The target was coenzyme PQQ synthesis protein D (PqqD) from Albimonas.

Target sequence: MKSTDLLSRREGVLEARVSDDELVLLGPESEEYFGLDAIASDVWERLESPMTLGALIDALAADYDAPAERIEADLTPAIAALVEGGLLSRAAA

Starting nanobody, numbered sequentially along the chain: QVQLVESGGGLVQPGRSLRLSCAASGYGFLLRSIAWYRQAPGKQRELVASISLFGFADYADSVKGRFTISRDNGKNTVYLQMNSLKPEDTAVYYCNVEGTDYWGQGTQVTVSS

Structure prediction before any mutation:
Amino acid sequence: MKSTDLLSRREGVLEARVSDDELVLLGPESEEYFGLDAIASDVWERLESPMTLGALIDALAADYDAPAERIEADLTPAIAALVEGGLLSRAAA
Amino acid sequence: QVQLVESGGGLVQPGRSLRLSCAASGYGFLLRSIAWYRQAPGKQRELVASISLFGFADYADSVKGRFTISRDNGKNTVYLQMNSLKPEDTAVYYCNVEGTDYWGQGTQVTVSS
Repeated sequence: MKSTDLLSRREGVLEARVSDDELVLLGPESEEYFGLDAIASDVWERLESPMTLGALIDALAADYDAPAERIEADLTPAIAALVEGGLLSRAAA
Repeated sequence: QVQLVESGGGLVQPGRSLRLSCAASGYGFLLRSIAWYRQAPGKQRELVASISLFGFADYADSVKGRFTISRDNGKNTVYLQMNSLKPEDTAVYYCNVEGTDYWGQGTQVTVSS
């Protein structure tokens, strides 16, 4: 996955907030729910509009006051899981 | 569905170190905080350490400075490095996806001379 990849939510994903710290997602073709904690929910909320992976990393690094390299290492596998789970789409630039 | 498998427990002398691993399968591991708990015989399960998606860690006072939690999201694994072990650390150690009923089977840590 490259920093220039464009990330967007899949159409038809249903979401429900079940607590202050938990968002639950159901993809349009998925039979399983995905529970997201507060940090993972923040990532999902930022993707209300499409963003490149690089822009997302930079925004999170700024807001969490953390090195972009650490954000990238932690975030990239999580984004890949959301794409594999049918919740996000990824398009190469 | 998340499945968790703990490993790395054993019998060690006081003052020695162990490293526990929690290997996970499924998507839920990467989307939530992961915690280590421990339970000694006849006691309630207690939080030892937790780590968030971006690596922010919290520790029980009894282990601060001695234990370090870390995660490798690329390997779907969380680690607990336990240094300067004391007899009081003797327990079964469990990993848990916070806010869920997903628990591992546990790994025994025994600290005895």

Every structure and binding outcome here is a prediction from modeled complexes of nanobody and target, with nothing measured.

In the first round, the sequence containing F56V was predicted to bind about as tightly as the starting design. The nanobody's Phe56, in CDR2, had rested against the target's Ile39 and Tyr64, while the smaller valine made no lasting contact. Those ring contacts were apparently dispensable, but with nothing gained, the starting design stayed.

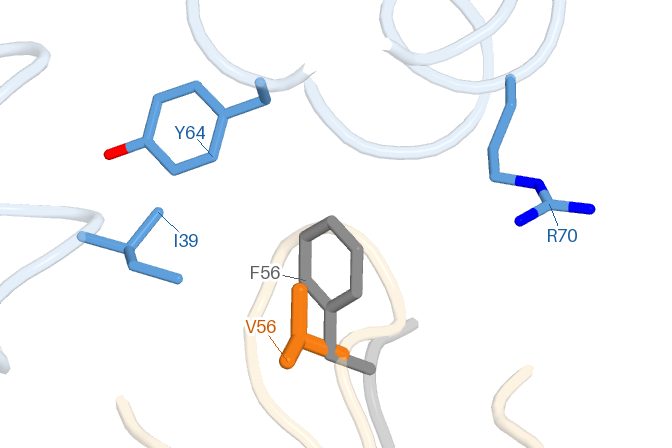
F56V near the target's Ile39, Tyr64 and Arg70, with the old side chain in gray, the new one in orange and target residues in blue. These views use one predicted model apiece and draw its polar contacts as dashes; the text goes by what most predictions agree on, which may be fewer bonds.

Next came G28T in CDR1, and the predicted call was stronger binding. Neither glycine nor threonine had a steady hold on the target, so contacts did not explain the gain. Replacing a flexible glycine may have steadied the loop. This became the best design so far.

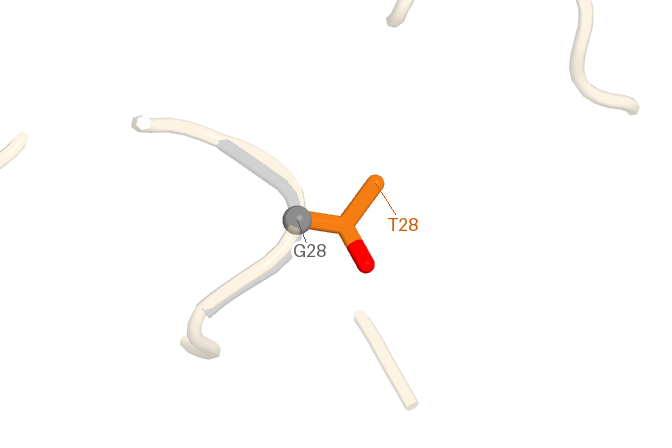
G28T, with no target residue close enough to draw.

With L30I added to that design, recognition of the target was expected to deteriorate. Both side chains at this CDR1 position lay against Pro77 and Ala78 on a target helix, but the nanobody's neighboring Leu31 lost touch with the target's Phe34. The contacts offered no clear cause, and the mutation was dropped.

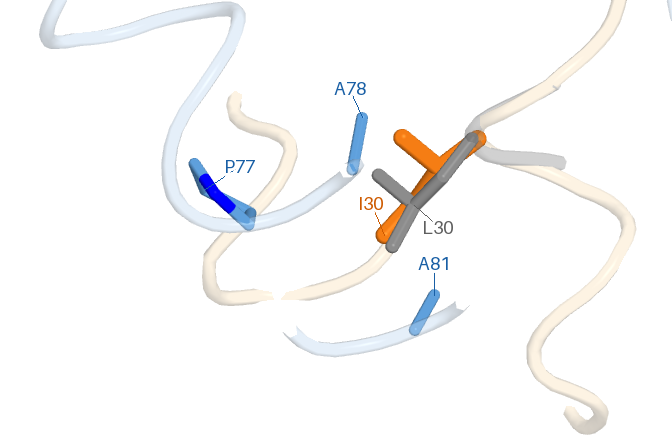
L30I beside the target's Pro77, Ala78 and Ala81.

The sequence containing L31H was predicted to bind far more loosely. Leu31 had nestled among the target's Phe34, Leu36, Ala40 and Leu82 while forming a backbone-to-backbone hydrogen bond with Asp37. With histidine, the complex could not be modeled reliably. A polar ring probably suited that greasy pocket poorly, and leucine stayed.

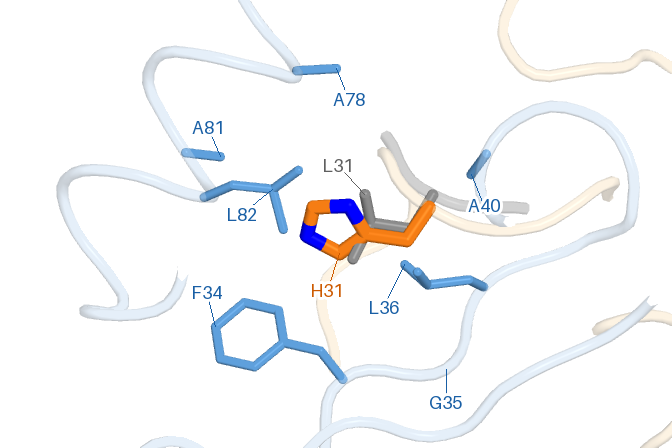
L31H among the target's Phe34, Leu36, Ala40 and Leu82.

The following round looked at F54E in CDR2, and the prediction was a large drop in binding. Phe54 had occupied a mostly hydrophobic pocket formed by the target's Ile39, Leu60, Tyr64, Ile71, Asp74 and Leu75. The glutamate variant found no convincing position on the target and was discarded. Burying a negative charge there, close to Asp74, would likely be costly.

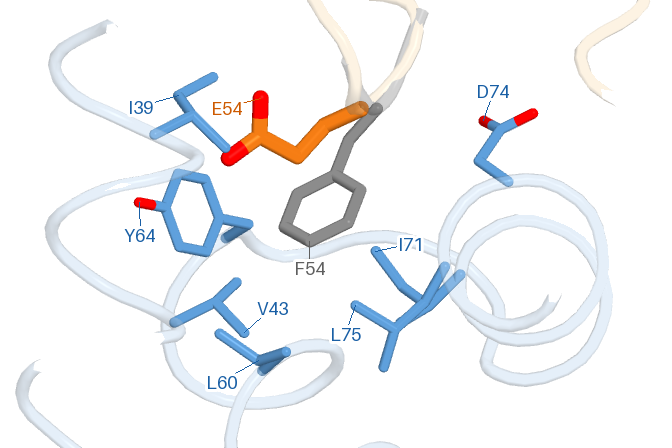
F54E, laid onto the earlier design's pose, with the target's Ile39, Leu60, Tyr64, Ile71, Asp74 and Leu75.

Making L53T was predicted to weaken recognition. The nanobody's Leu53, also in CDR2, had leaned on the target's Ile39, and with threonine the docking became uncertain. A shorter, more polar side chain presumably covered that hydrophobic surface less well, so the mutation was left behind.

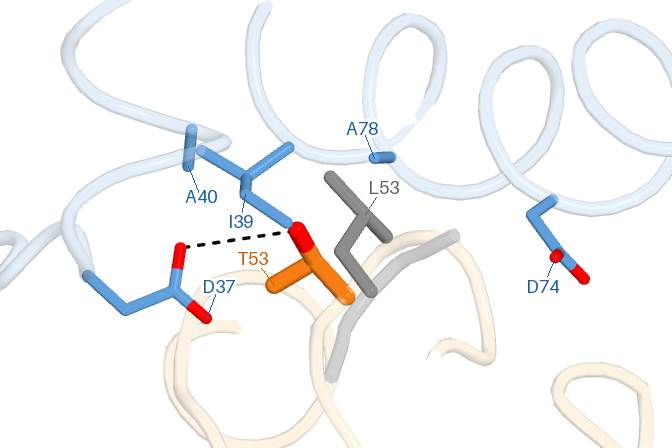
L53T near the target's Ile39, Ala40 and Ala78.

The sequence containing both L30R and F54Q bound far more loosely in the prediction. It swapped polar side chains for the leucine against the target's Pro77 and Ala78 and the phenylalanine in the pocket, and no trustworthy complex emerged. The loss resembled that with F54E, but it could not be assigned to either mutation alone. Neither was kept.

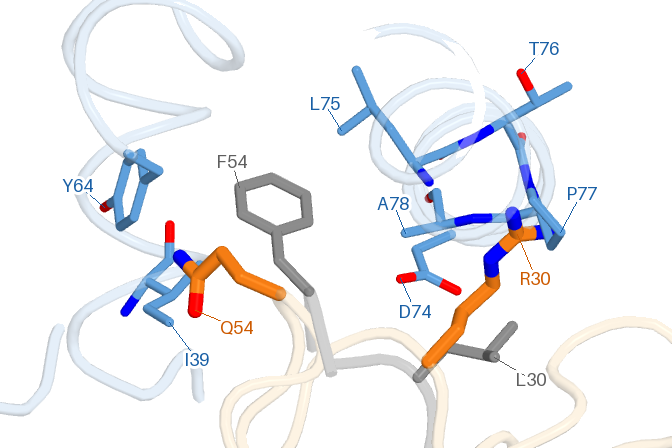
F54Q and L30R, laid onto the earlier design's pose, near the target's Ile39, Tyr64, Leu75, Pro77 and Ala78.

For L53R, the predicted call was sharply reduced binding. Arginine replaced the leucine touching the target's Ile39 and, like threonine, left the binding geometry unresolved. Together the two results suggested that this spot needed a nonpolar side chain. Leucine remained.

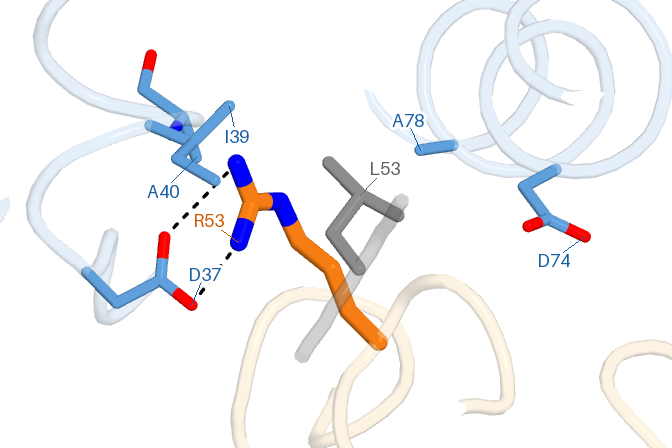
L53R near the target's Asp37, Ile39, Ala40 and Asp74.

With D101E in CDR3, recognition was expected to continue essentially unaltered. Neither acidic side chain engaged the target consistently, which probably explained the indifference, although the nanobody's Leu31 slipped away from the target's Ala40. The best design so far still carried only G28T.

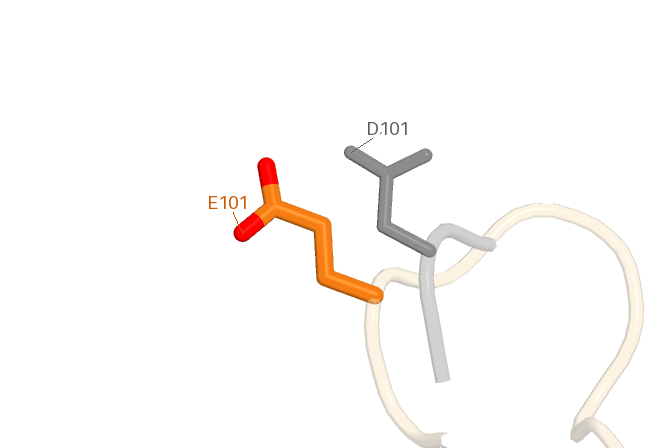
D101E, with no target residue near enough to show.

The sequence containing G55Q was predicted to bind more tightly. The glycine in CDR2 had only grazed the target's Asp74, whereas glutamine lay against it and formed a hydrogen bond. An amide is a good donor to a carboxylate, and this plausibly outweighed the nanobody's Leu31 losing contact with Ala40. G55Q joined G28T in the best design so far.

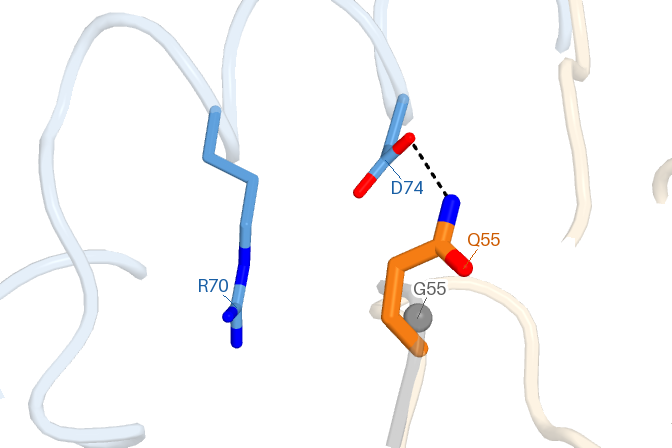
G55Q beside the target's Arg70 and Asp74.

Then came F56G, with a predicted call of reduced binding. The ring's contacts with the target's Ile39 and Tyr64 gave way to a faint brush with Arg70, and the nanobody's Gln55 let go of Asp74. CDR1 shifted too: Tyr27 and Thr28 gained hydrogen bonds to the target's Glu22 and Glu32, respectively, while Leu31 left Phe34. Since valine had been tolerated earlier, glycine's flexibility may have mattered more than the missing ring. Phe56 stayed.

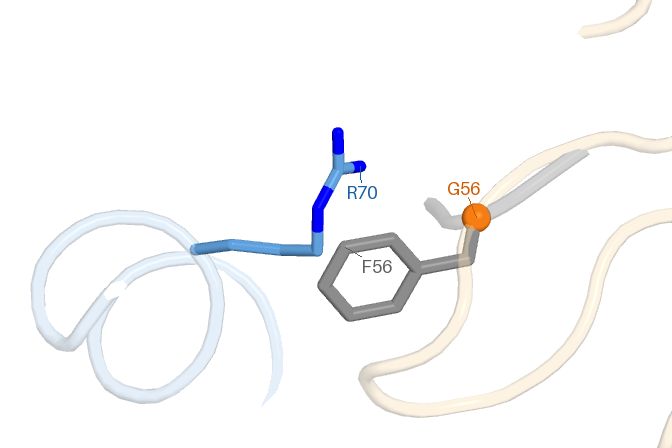
F56G near the target's Arg70, with the old binder laid onto the new pose.

Introducing L30V was expected to improve recognition. Valine kept the contacts with the target's Pro77 and Ala78. Nearby, the nanobody's Tyr27 gained a hydrogen bond to the backbone of the target's Tyr33, and Leu31 traded Phe34 for Ala78. Isoleucine, which branches the same way, had fared worse, so valine's smaller size perhaps let the loop settle better. The mutation was carried forward.

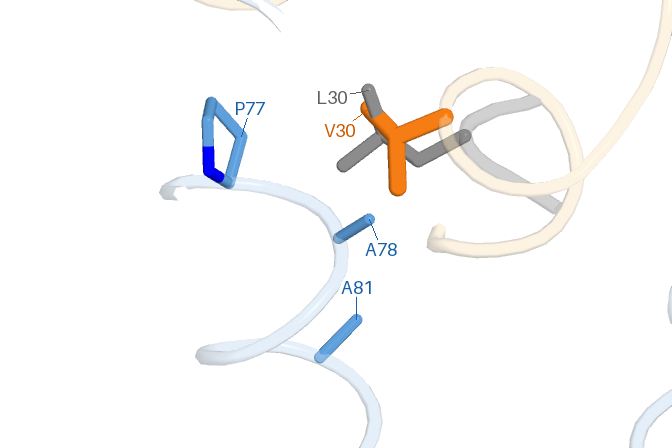
L30V against the target's Pro77, Ala78 and Ala81.

The sequence containing L31I was predicted to bind much more loosely. Isoleucine preserved the backbone hydrogen bond with the target's Asp37 and the contact with Ala78, but touched Leu36 instead of Leu82. The nanobody's Val30 also came off Pro77 and Tyr27 lost its new hydrogen bond, though Leu53 reached Asp74. Hydrophobicity alone was apparently not enough for this pocket, which seemed to favor leucine's shape. Leu31 was retained.

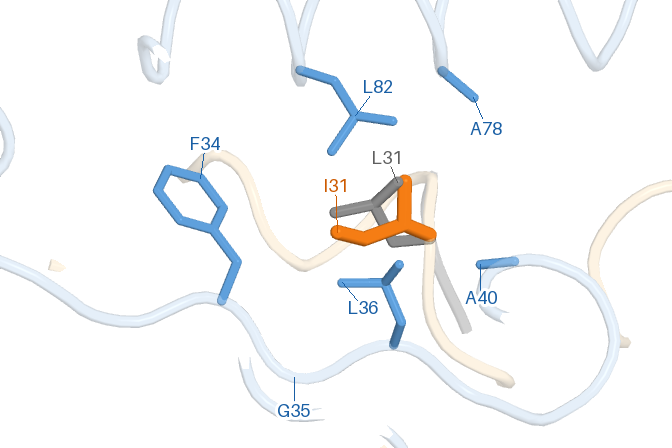
L31I among the target's Leu36, Ala78 and Leu82.

For S33T in CDR1, the prediction was little change in binding. Like serine, threonine hydrogen-bonded to the target's Asp37 through both backbone and side chain, a likely reason for the tie. Elsewhere, the nanobody's Leu53 picked up Asp74 and Tyr27 lost its bond to the target's Tyr33. The mutation was not adopted.

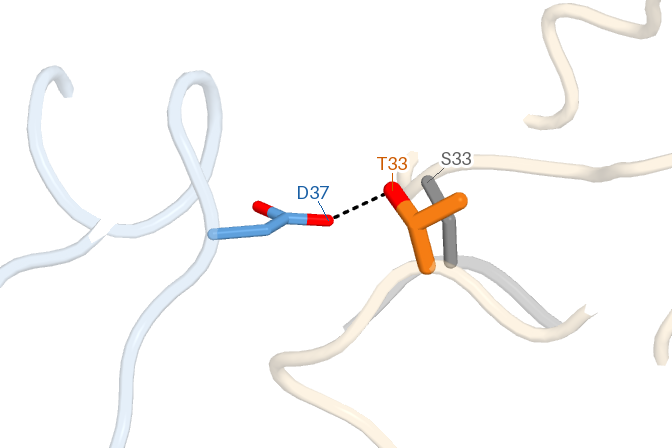
S33T next to the target's Asp37.

With T28I and L53M made together, recognition was predicted to improve. Ile28 just skimmed the target's Gly35, where threonine had made no lasting contact. Methionine, nonpolar and flexible, spread across the target's Ile39, Ala40 and Ala78, where leucine had touched only Ile39. The nanobody's Tyr27 exchanged its bond to Tyr33 for contacts with Ala81 and Glu84, and Leu31 left Ala78. Methionine's wider coverage was a plausible contributor, but neither mutation was tested alone. Both entered the best design so far.

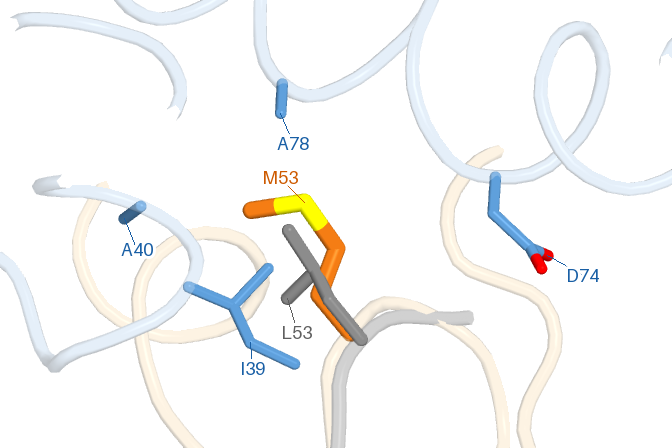
L53M with the target's Ile39, Ala40 and Ala78.

The sequence containing F54L bound far more loosely in the model. Leucine still met the target's Ile39 and Asp74 but no longer reached Leu60, Tyr64, Ile71 or Leu75. CDR1 contacts also rearranged, with the nanobody's Arg32 losing a hydrogen bond to the backbone of the target's Gly35. Leucine was probably too small to fill the pocket, and phenylalanine stayed.

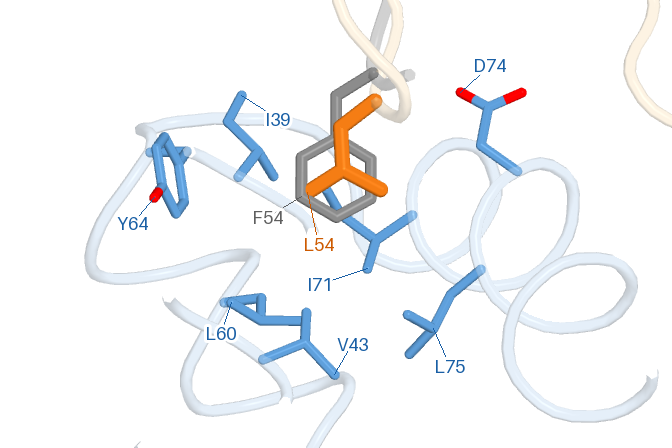
F54L among the target's Ile39, Leu60, Tyr64, Ile71, Asp74 and Leu75.

Another round looked at S33R, and the predicted call was enhanced binding. Arginine kept the backbone hydrogen bond to the target's Asp37 but gave up the one made by serine's side chain, so direct contacts did not account for the gain. A positive charge near this acidic part of the target may have helped, although no salt bridge appeared. The mutation was kept.

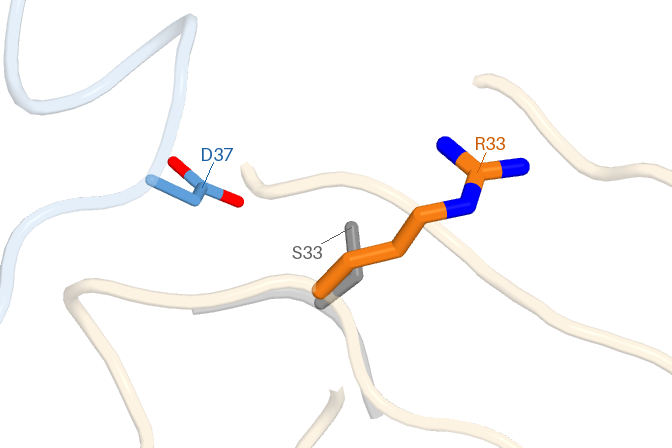
S33R beside the target's Asp37.

That made the overall best design the one carrying G28I, L30V, S33R, L53M and G55Q. It was predicted to bind far better than the starting nanobody, with a confidently modeled interface.

Final sequence: QVQLVESGGGLVQPGRSLRLSCAASGYIFVLRRIAWYRQAPGKQRELVASISMFQFADYADSVKGRFTISRDNGKNTVYLQMNSLKPEDTAVYYCNVEGTDYWGQGTQVTVSS

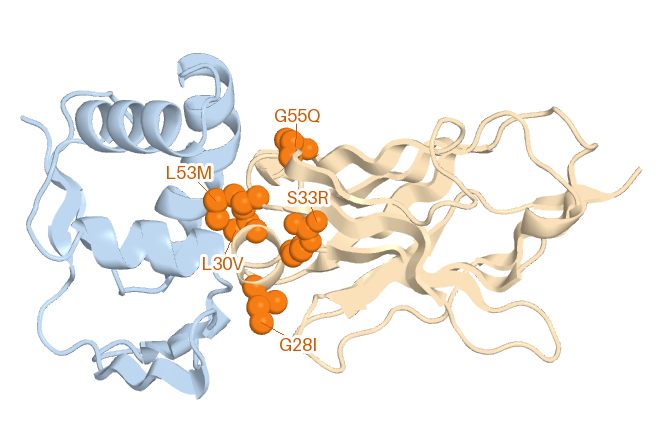
The whole final complex, with the target in pale blue, the binder in pale orange and side chains that differ from the start as orange spheres.

For this target, the predictions favored two closely fitted hydrophobic anchors on the nanobody: Phe54 in the pocket lined by the target's Ile39, Leu60, Tyr64, Ile71 and Leu75, and Leu31 against Ala40 and Leu82. Around them, they favored a small nonpolar valine at position 30 against Pro77 and Ala78, and a long nonpolar side chain at 53 over Ile39, with methionine tested only alongside Ile28.

At the polar rim, the models favored glutamine at 55 to hydrogen-bond with the target's Asp74, and arginine at 33, whose backbone, like that of Leu31, bonded to Asp37. The nanobody's Arg32 formed a salt bridge with Glu22, Asn73 bonded to the backbone of Asp74, and Tyr27 lay on Phe34 and Ala81, though none of these was varied. The predictions argued against polar or charged side chains at 31, 53 and 54, isoleucine at 30, and glycine at 28 or 56. They also disfavored seemingly conservative swaps at either anchor.